# Substitutions in a minibinder against a Sel1 repeat protein

The target is a Sel1 repeat family protein from Alphaproteobacteria.

Target sequence: MGLNNPPRPSEASIWYGKAAEAGLPQAQHNLGLLRAEGRGVRKDIILAYFWLKVSSQKLISSRKALNNLHKSQKFSKDQIRKINQLLRAYYYKN

Starting binder sequence: MLDRLREVLRALREGRDISTVLSRLERVLERARREGPFSRRERAEFYFLKGLIMEAIGRRADEMSEEDRRRYDSLSRRFREFGDEISR

All structures and substitution effects described here are computed predictions rather than measurements.

## Round 1: A44I

The complex bearing A44I is likely tighter than that of the starting design. Ala44, on the binder's third helix, only grazes the target's Ala19, Ala22 and Leu24. Isoleucine rests against all three, so its larger nonpolar side chain probably fills space that a methyl group leaves open. The binder's Met54 also gains contact with the target's Ala12. A44I is carried forward.

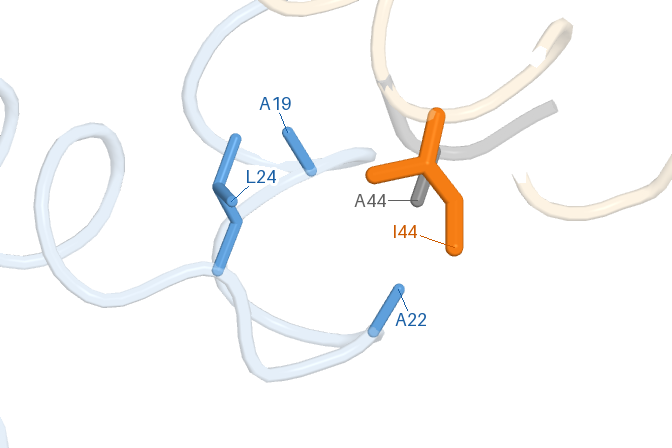
A44I beside the target's Ala19, Ala22 and Leu24, with the old side chain in gray, the new one in orange and target residues in blue. In every panel, a dashed line is a polar contact in that particular model; the text follows the consensus of the predictions, so the two can differ.

## Round 2: F48T

The F48T variant is predicted to bind far worse than the best design so far. Phe48, one helical turn from position 44, lies against the target's Tyr16, Leu24, Gln26 and Ala27. With threonine, the binder cannot be placed reliably on the target. A short, partly polar side chain presumably cannot cover the patch that the ring spans.

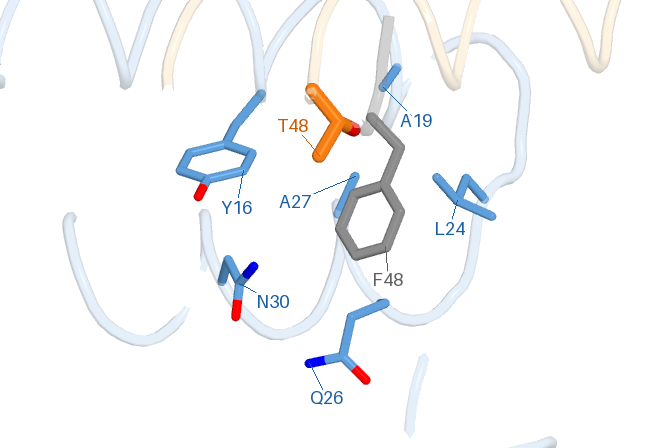
F48T with the target's Tyr16, Leu24, Gln26 and Ala27.

## Round 3: I44Y

For I44Y, the computed verdict is a large loss. Isoleucine's contacts with the target's Ala19, Ala22 and Leu24 give way to an uncertain binding arrangement. Tyrosine's hydroxyl may be poorly suited to this nonpolar patch, though there is no dependable structure to confirm it.

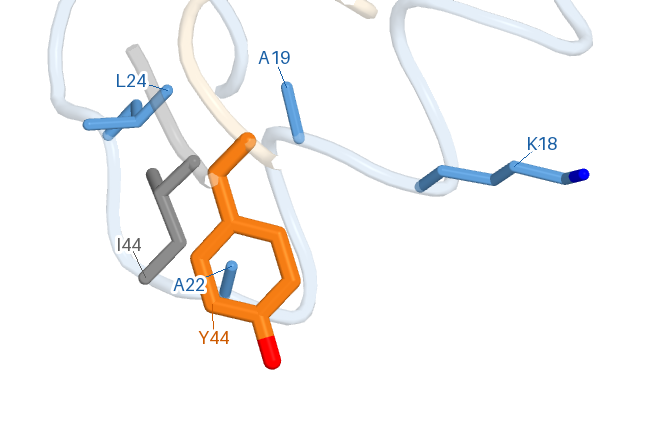
I44Y with the target's Ala19, Ala22 and Leu24.

## Round 4: F48K, L52D, M54E and E55W

The variant combining F48K, L52D, M54E and E55W performs far worse in prediction than the best design so far, with no settled position on the target. Three nonpolar side chains become charged: Phe48 and Leu52, which touch the target's Tyr16, and Met54, which touches its Glu11 and Ala12. Tryptophan also removes the Glu55 carboxylate, which hydrogen-bonds to the target's Tyr16 and forms a salt bridge with its Arg39. Burying charge and losing polar partners could both be costly, but the four effects cannot be separated.

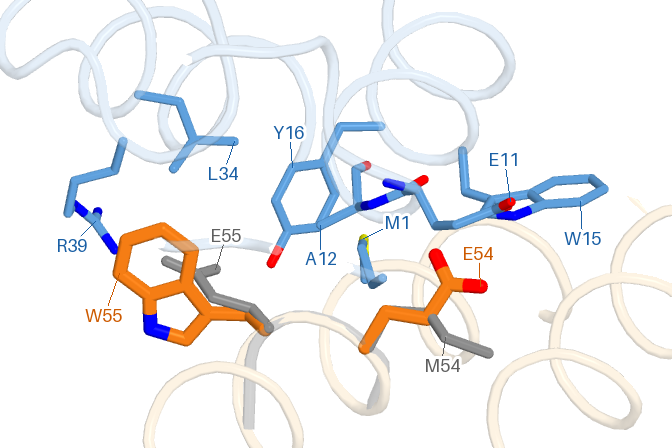
E55W and M54E laid onto the earlier design's pose, near the target's Glu11, Ala12, Tyr16 and Arg39.

## Round 5: G58K

With G58K, the complex is likely much looser than with the best design so far. Gly58, farther along the third helix, has no steady target contact, yet lysine leaves the docking unresolved. The contacts do not explain this result.

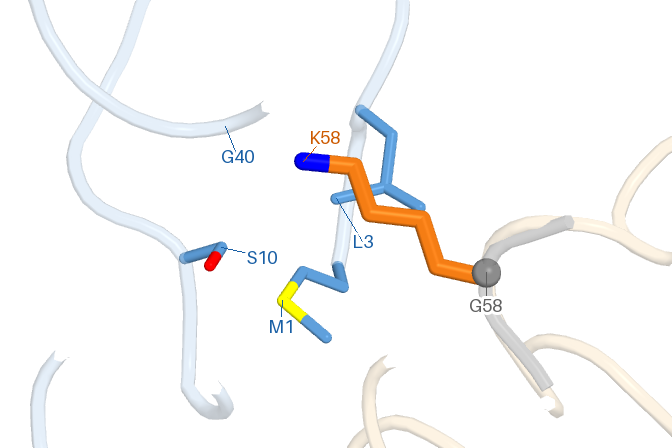
G58K laid onto the earlier design's pose, near the target's Met1, Leu3, Ser10 and Gly40.

## Round 6: S76D

The modelled binding of S76D is judged far better than that of the best design so far. Ser76, on the fourth helix, just brushes the target's Glu11. Aspartate puts a negative charge near that glutamate, which would normally be unfavorable, so the local chemistry does not explain the gain.

The benefit may come from new contacts elsewhere: the binder's Phe46, Glu55 and Arg69 now lean against the target's Trp15, Tyr16 and Pro7, respectively. S76D joins A44I.

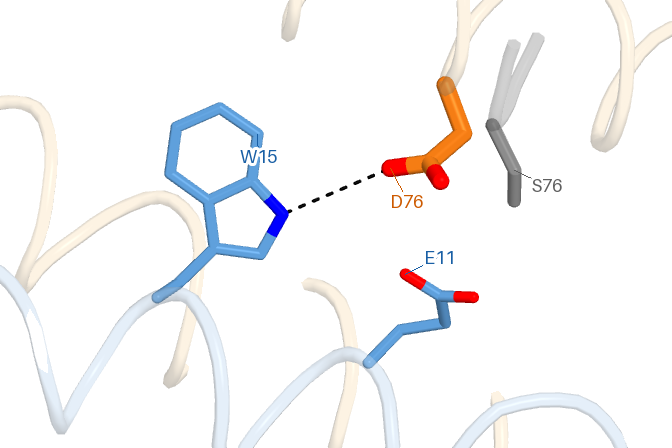
S76D with the target's Glu11 and Trp15.

## Round 7: G51A

G51A brings a large predicted loss. Gly51 sits in the middle of the third helix's binding face, lightly touching the target's Ala12, Trp15 and Tyr16. Adding just a methyl group leaves no reliable model of the complex. Glycine lets helices approach closely, and with these particular neighbors there may be no room to spare.

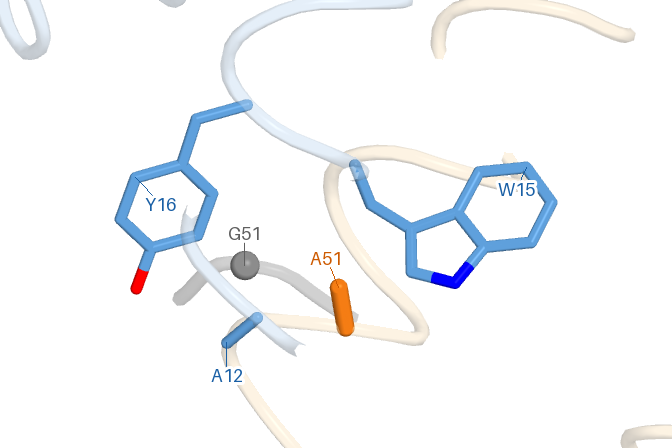
G51A with the target's Ala12, Trp15 and Tyr16.

## Round 8: G51I

Against the target, G51I is expected to perform far worse than the best design so far. Again the binder's placement is uncertain. A bulky, branched side chain facing the target's Ala12, Trp15 and Tyr16 would plausibly hold the two helices apart.

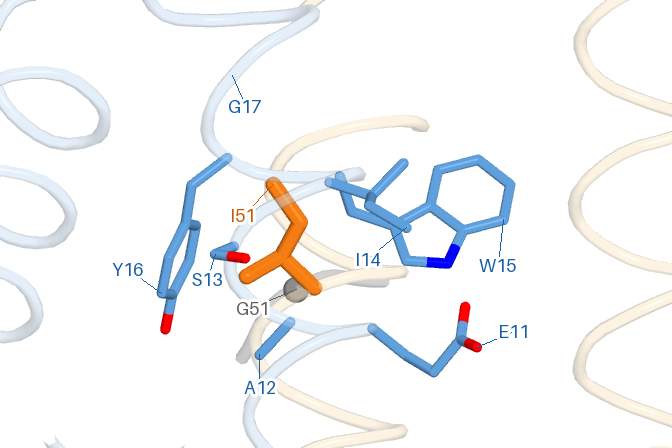
G51I laid onto the earlier design's pose, near the target's Ala12, Trp15 and Tyr16.

## Round 9: F48N, K50Y, M54Y and E55D

The complex bearing F48N, K50Y, M54Y and E55D is likely far looser than with the best design so far, and its geometry is unresolved. Asparagine removes the broad Phe48 ring. Tyrosines replace the flexible Lys50, against the target's Trp15, and Met54, against its Glu11 and Ala12. Aspartate keeps the charge of Glu55 but has less reach toward the target's Tyr16 and Arg39. Any of these could contribute.

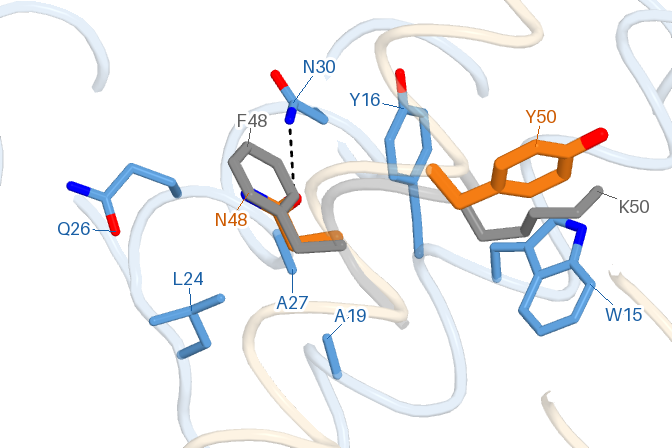
F48N and K50Y with the target's Trp15, Tyr16, Leu24, Gln26 and Ala27.

## Round 10: R31A

R31A is predicted to bind worse than the best design so far. Position 31, on the second helix, makes no steady target contact as either arginine or alanine. The binder's Arg69 does lose its contact with the target's Pro7, which suggests an indirect effect, though the connection is unclear.

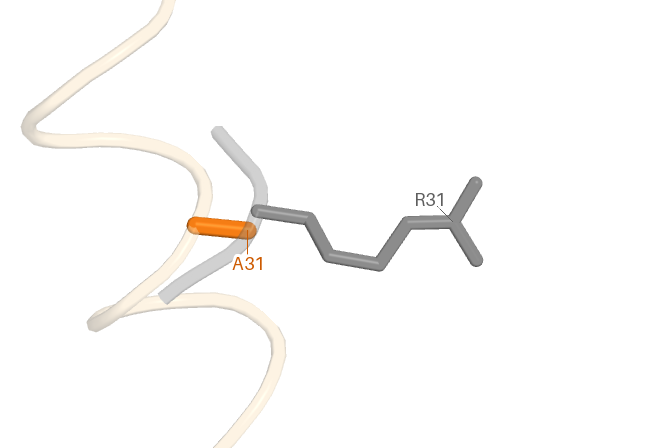
R31A, with no target residue close enough to be drawn.

## Round 11: M54F

The computed result for M54F is a large loss. Met54 lies against the target's Glu11 and Ala12, whereas the phenylalanine variant finds no convincing fit. Both residues are nonpolar, so shape is the likelier issue: methionine can bend along a surface where a rigid ring may not fit.

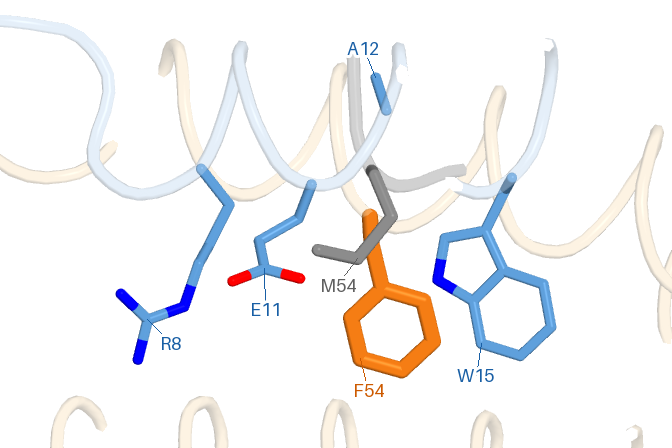
M54F laid onto the earlier design's pose, near the target's Arg8, Glu11, Ala12 and Trp15.

## Round 12: K50A, G51A, G58E and D76S

Together, K50A, G51A, G58E and D76S perform better in prediction than the best design so far. Ala50 keeps lysine's contact with the target's Trp15, and Ala51 nestles against Trp15 and Tyr16, which glycine only skimmed. Glu58 hydrogen-bonds to the backbone of the target's Glu11, where glycine had just a faint contact with Pro7. The restored Ser76 rests against Glu11 without bringing a like charge.

The binder also shifts on the target, and its Ile44, Arg69 and Arg80 lose contacts with the target's Ala19, Pro7 and Trp15, respectively. That shift may explain why alanine now fits at position 51, although G51A alone fares badly in round 7. No single substitution can take the credit, and all four are carried forward.

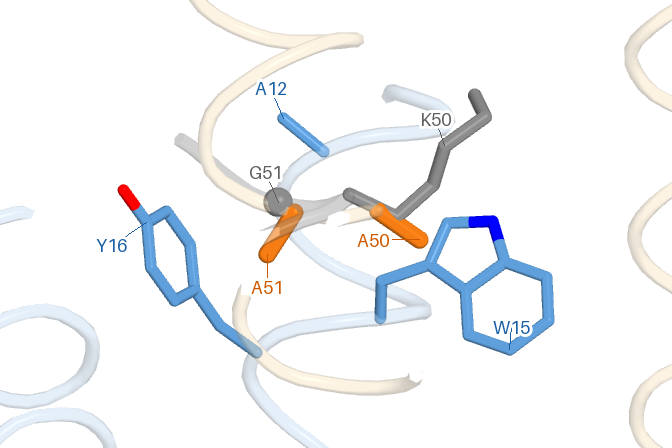
G51A and K50A with the target's Ala12, Trp15 and Tyr16.

## Round 13: I44F

With I44F, the complex is likely about as tight as with the best design so far. Phenylalanine meets the target's Ala22 and Leu24 just as isoleucine does, while the binder's Arg40 loses a hydrogen bond to the Ala22 backbone. A ring is therefore tolerated here. The contrast with tyrosine in round 3 could reflect either the hydroxyl or the intervening changes. Ile44 stays.

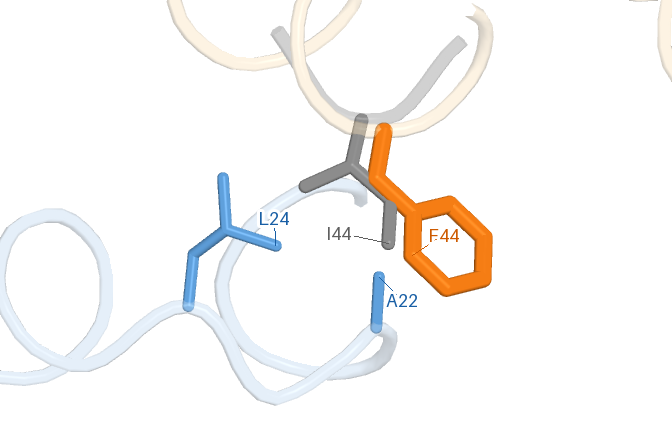
I44F with the target's Ala22 and Leu24.

## Round 14: A51I

The expected binding of A51I is far worse than that of the best design so far. Alanine's fit against the target's Trp15 and Tyr16 is replaced by an ill-defined complex. Even after the shift, the space appears to admit a methyl group but not isoleucine.

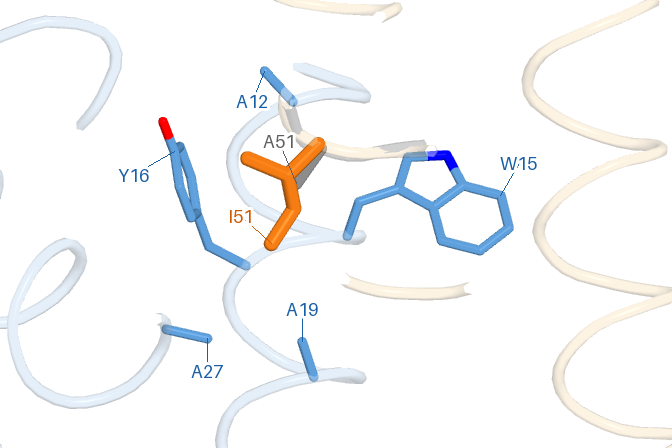
A51I with the target's Ala12, Trp15 and Tyr16.

## Round 15: E55K

E55K gives a large predicted loss. Glu55 lies against the target's Ala12 and Tyr16, hydrogen-bonds to Tyr16 and pairs with Arg39. Lysine only brushes Ala12 and Tyr16 and makes neither polar interaction, probably because its positive charge is a poor match for a site beside arginine. A new salt bridge between the binder's Asp84 and the target's Lys18 does not make up the difference.

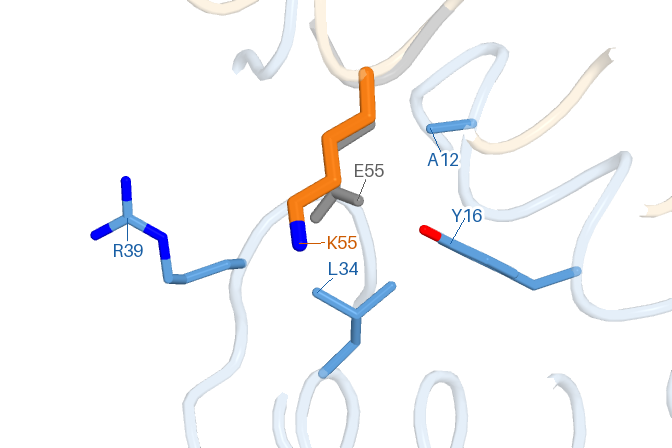
E55K with the target's Ala12, Tyr16 and Arg39.

## Round 16: E58P

E58P is predicted to perform on par with the best design so far. Proline gives up the hydrogen bond to the backbone of the target's Glu11 and makes no steady target contact, while the binder's Arg80 comes near the like-charged Arg8 of the target. The hydrogen bond thus seems dispensable, a reminder that a visible contact need not contribute much. Glu58 is retained.

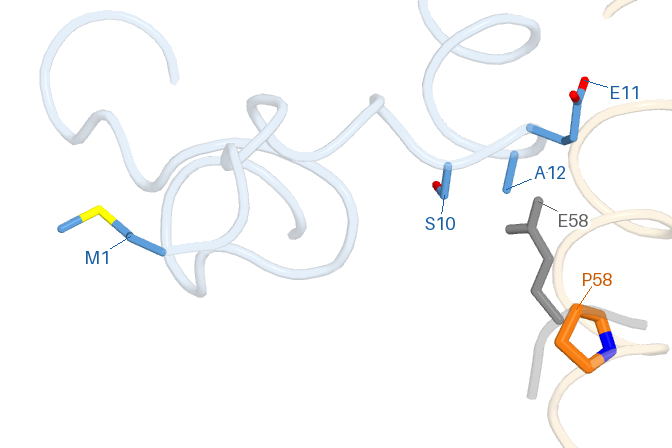
E58P with the target's Ser10, Glu11 and Ala12.

## The best design and what the target favors

The best design overall comes from round 12 and differs from the start by A44I, K50A, G51A and G58E. It is predicted to bind far better than the starting design, with a confidently modelled interface.

Final binder sequence: MLDRLREVLRALREGRDISTVLSRLERVLERARREGPFSRRERIEFYFLAALIMEAIERRADEMSEEDRRRYDSLSRRFREFGDEISR

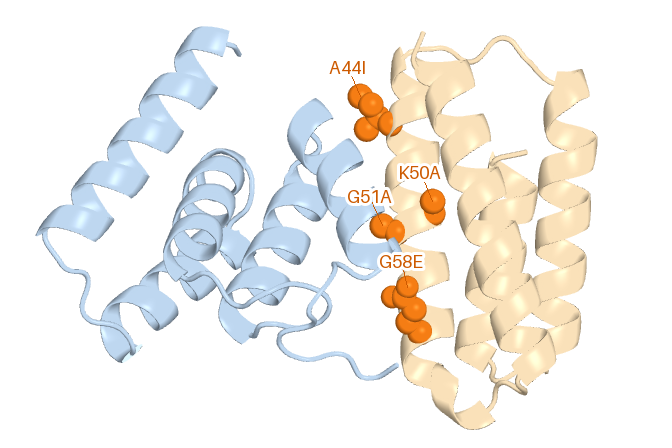
The whole final complex, with the target in pale blue, the binder in pale orange and side chains that differ from the start as orange spheres.

The predictions favor a binder whose third helix fits closely around the target's Trp15 and Tyr16. Binder position 48 suits phenylalanine, spanning the target's Tyr16, Leu24, Gln26 and Ala27. Position 44 suits a sizable nonpolar residue, isoleucine or phenylalanine, against the target's Ala22 and Leu24. Position 51 needs to stay tiny, with alanine favored only alongside the other round 12 changes. Flexible Met54 suits the target's Glu11 and Ala12, and Glu55 supplies a negative charge that reaches its Tyr16 and Arg39.

The binder's Phe46, Tyr47, Ala50 and Phe79 surround the target's Trp15, Leu52 meets its Tyr16, and Arg80 forms a salt bridge with its Glu11, though none of these is tested alone. Positions 58 and 76 appear to allow more than one kind of side chain.

The predictions argue against threonine at binder position 48, tyrosine at 44, bulk at 51, a rigid ring at 54, lysine at 55 or 58, and trimming Arg31 to alanine. They also caution against rewriting several of the central contacts with charged or bulky residues at once.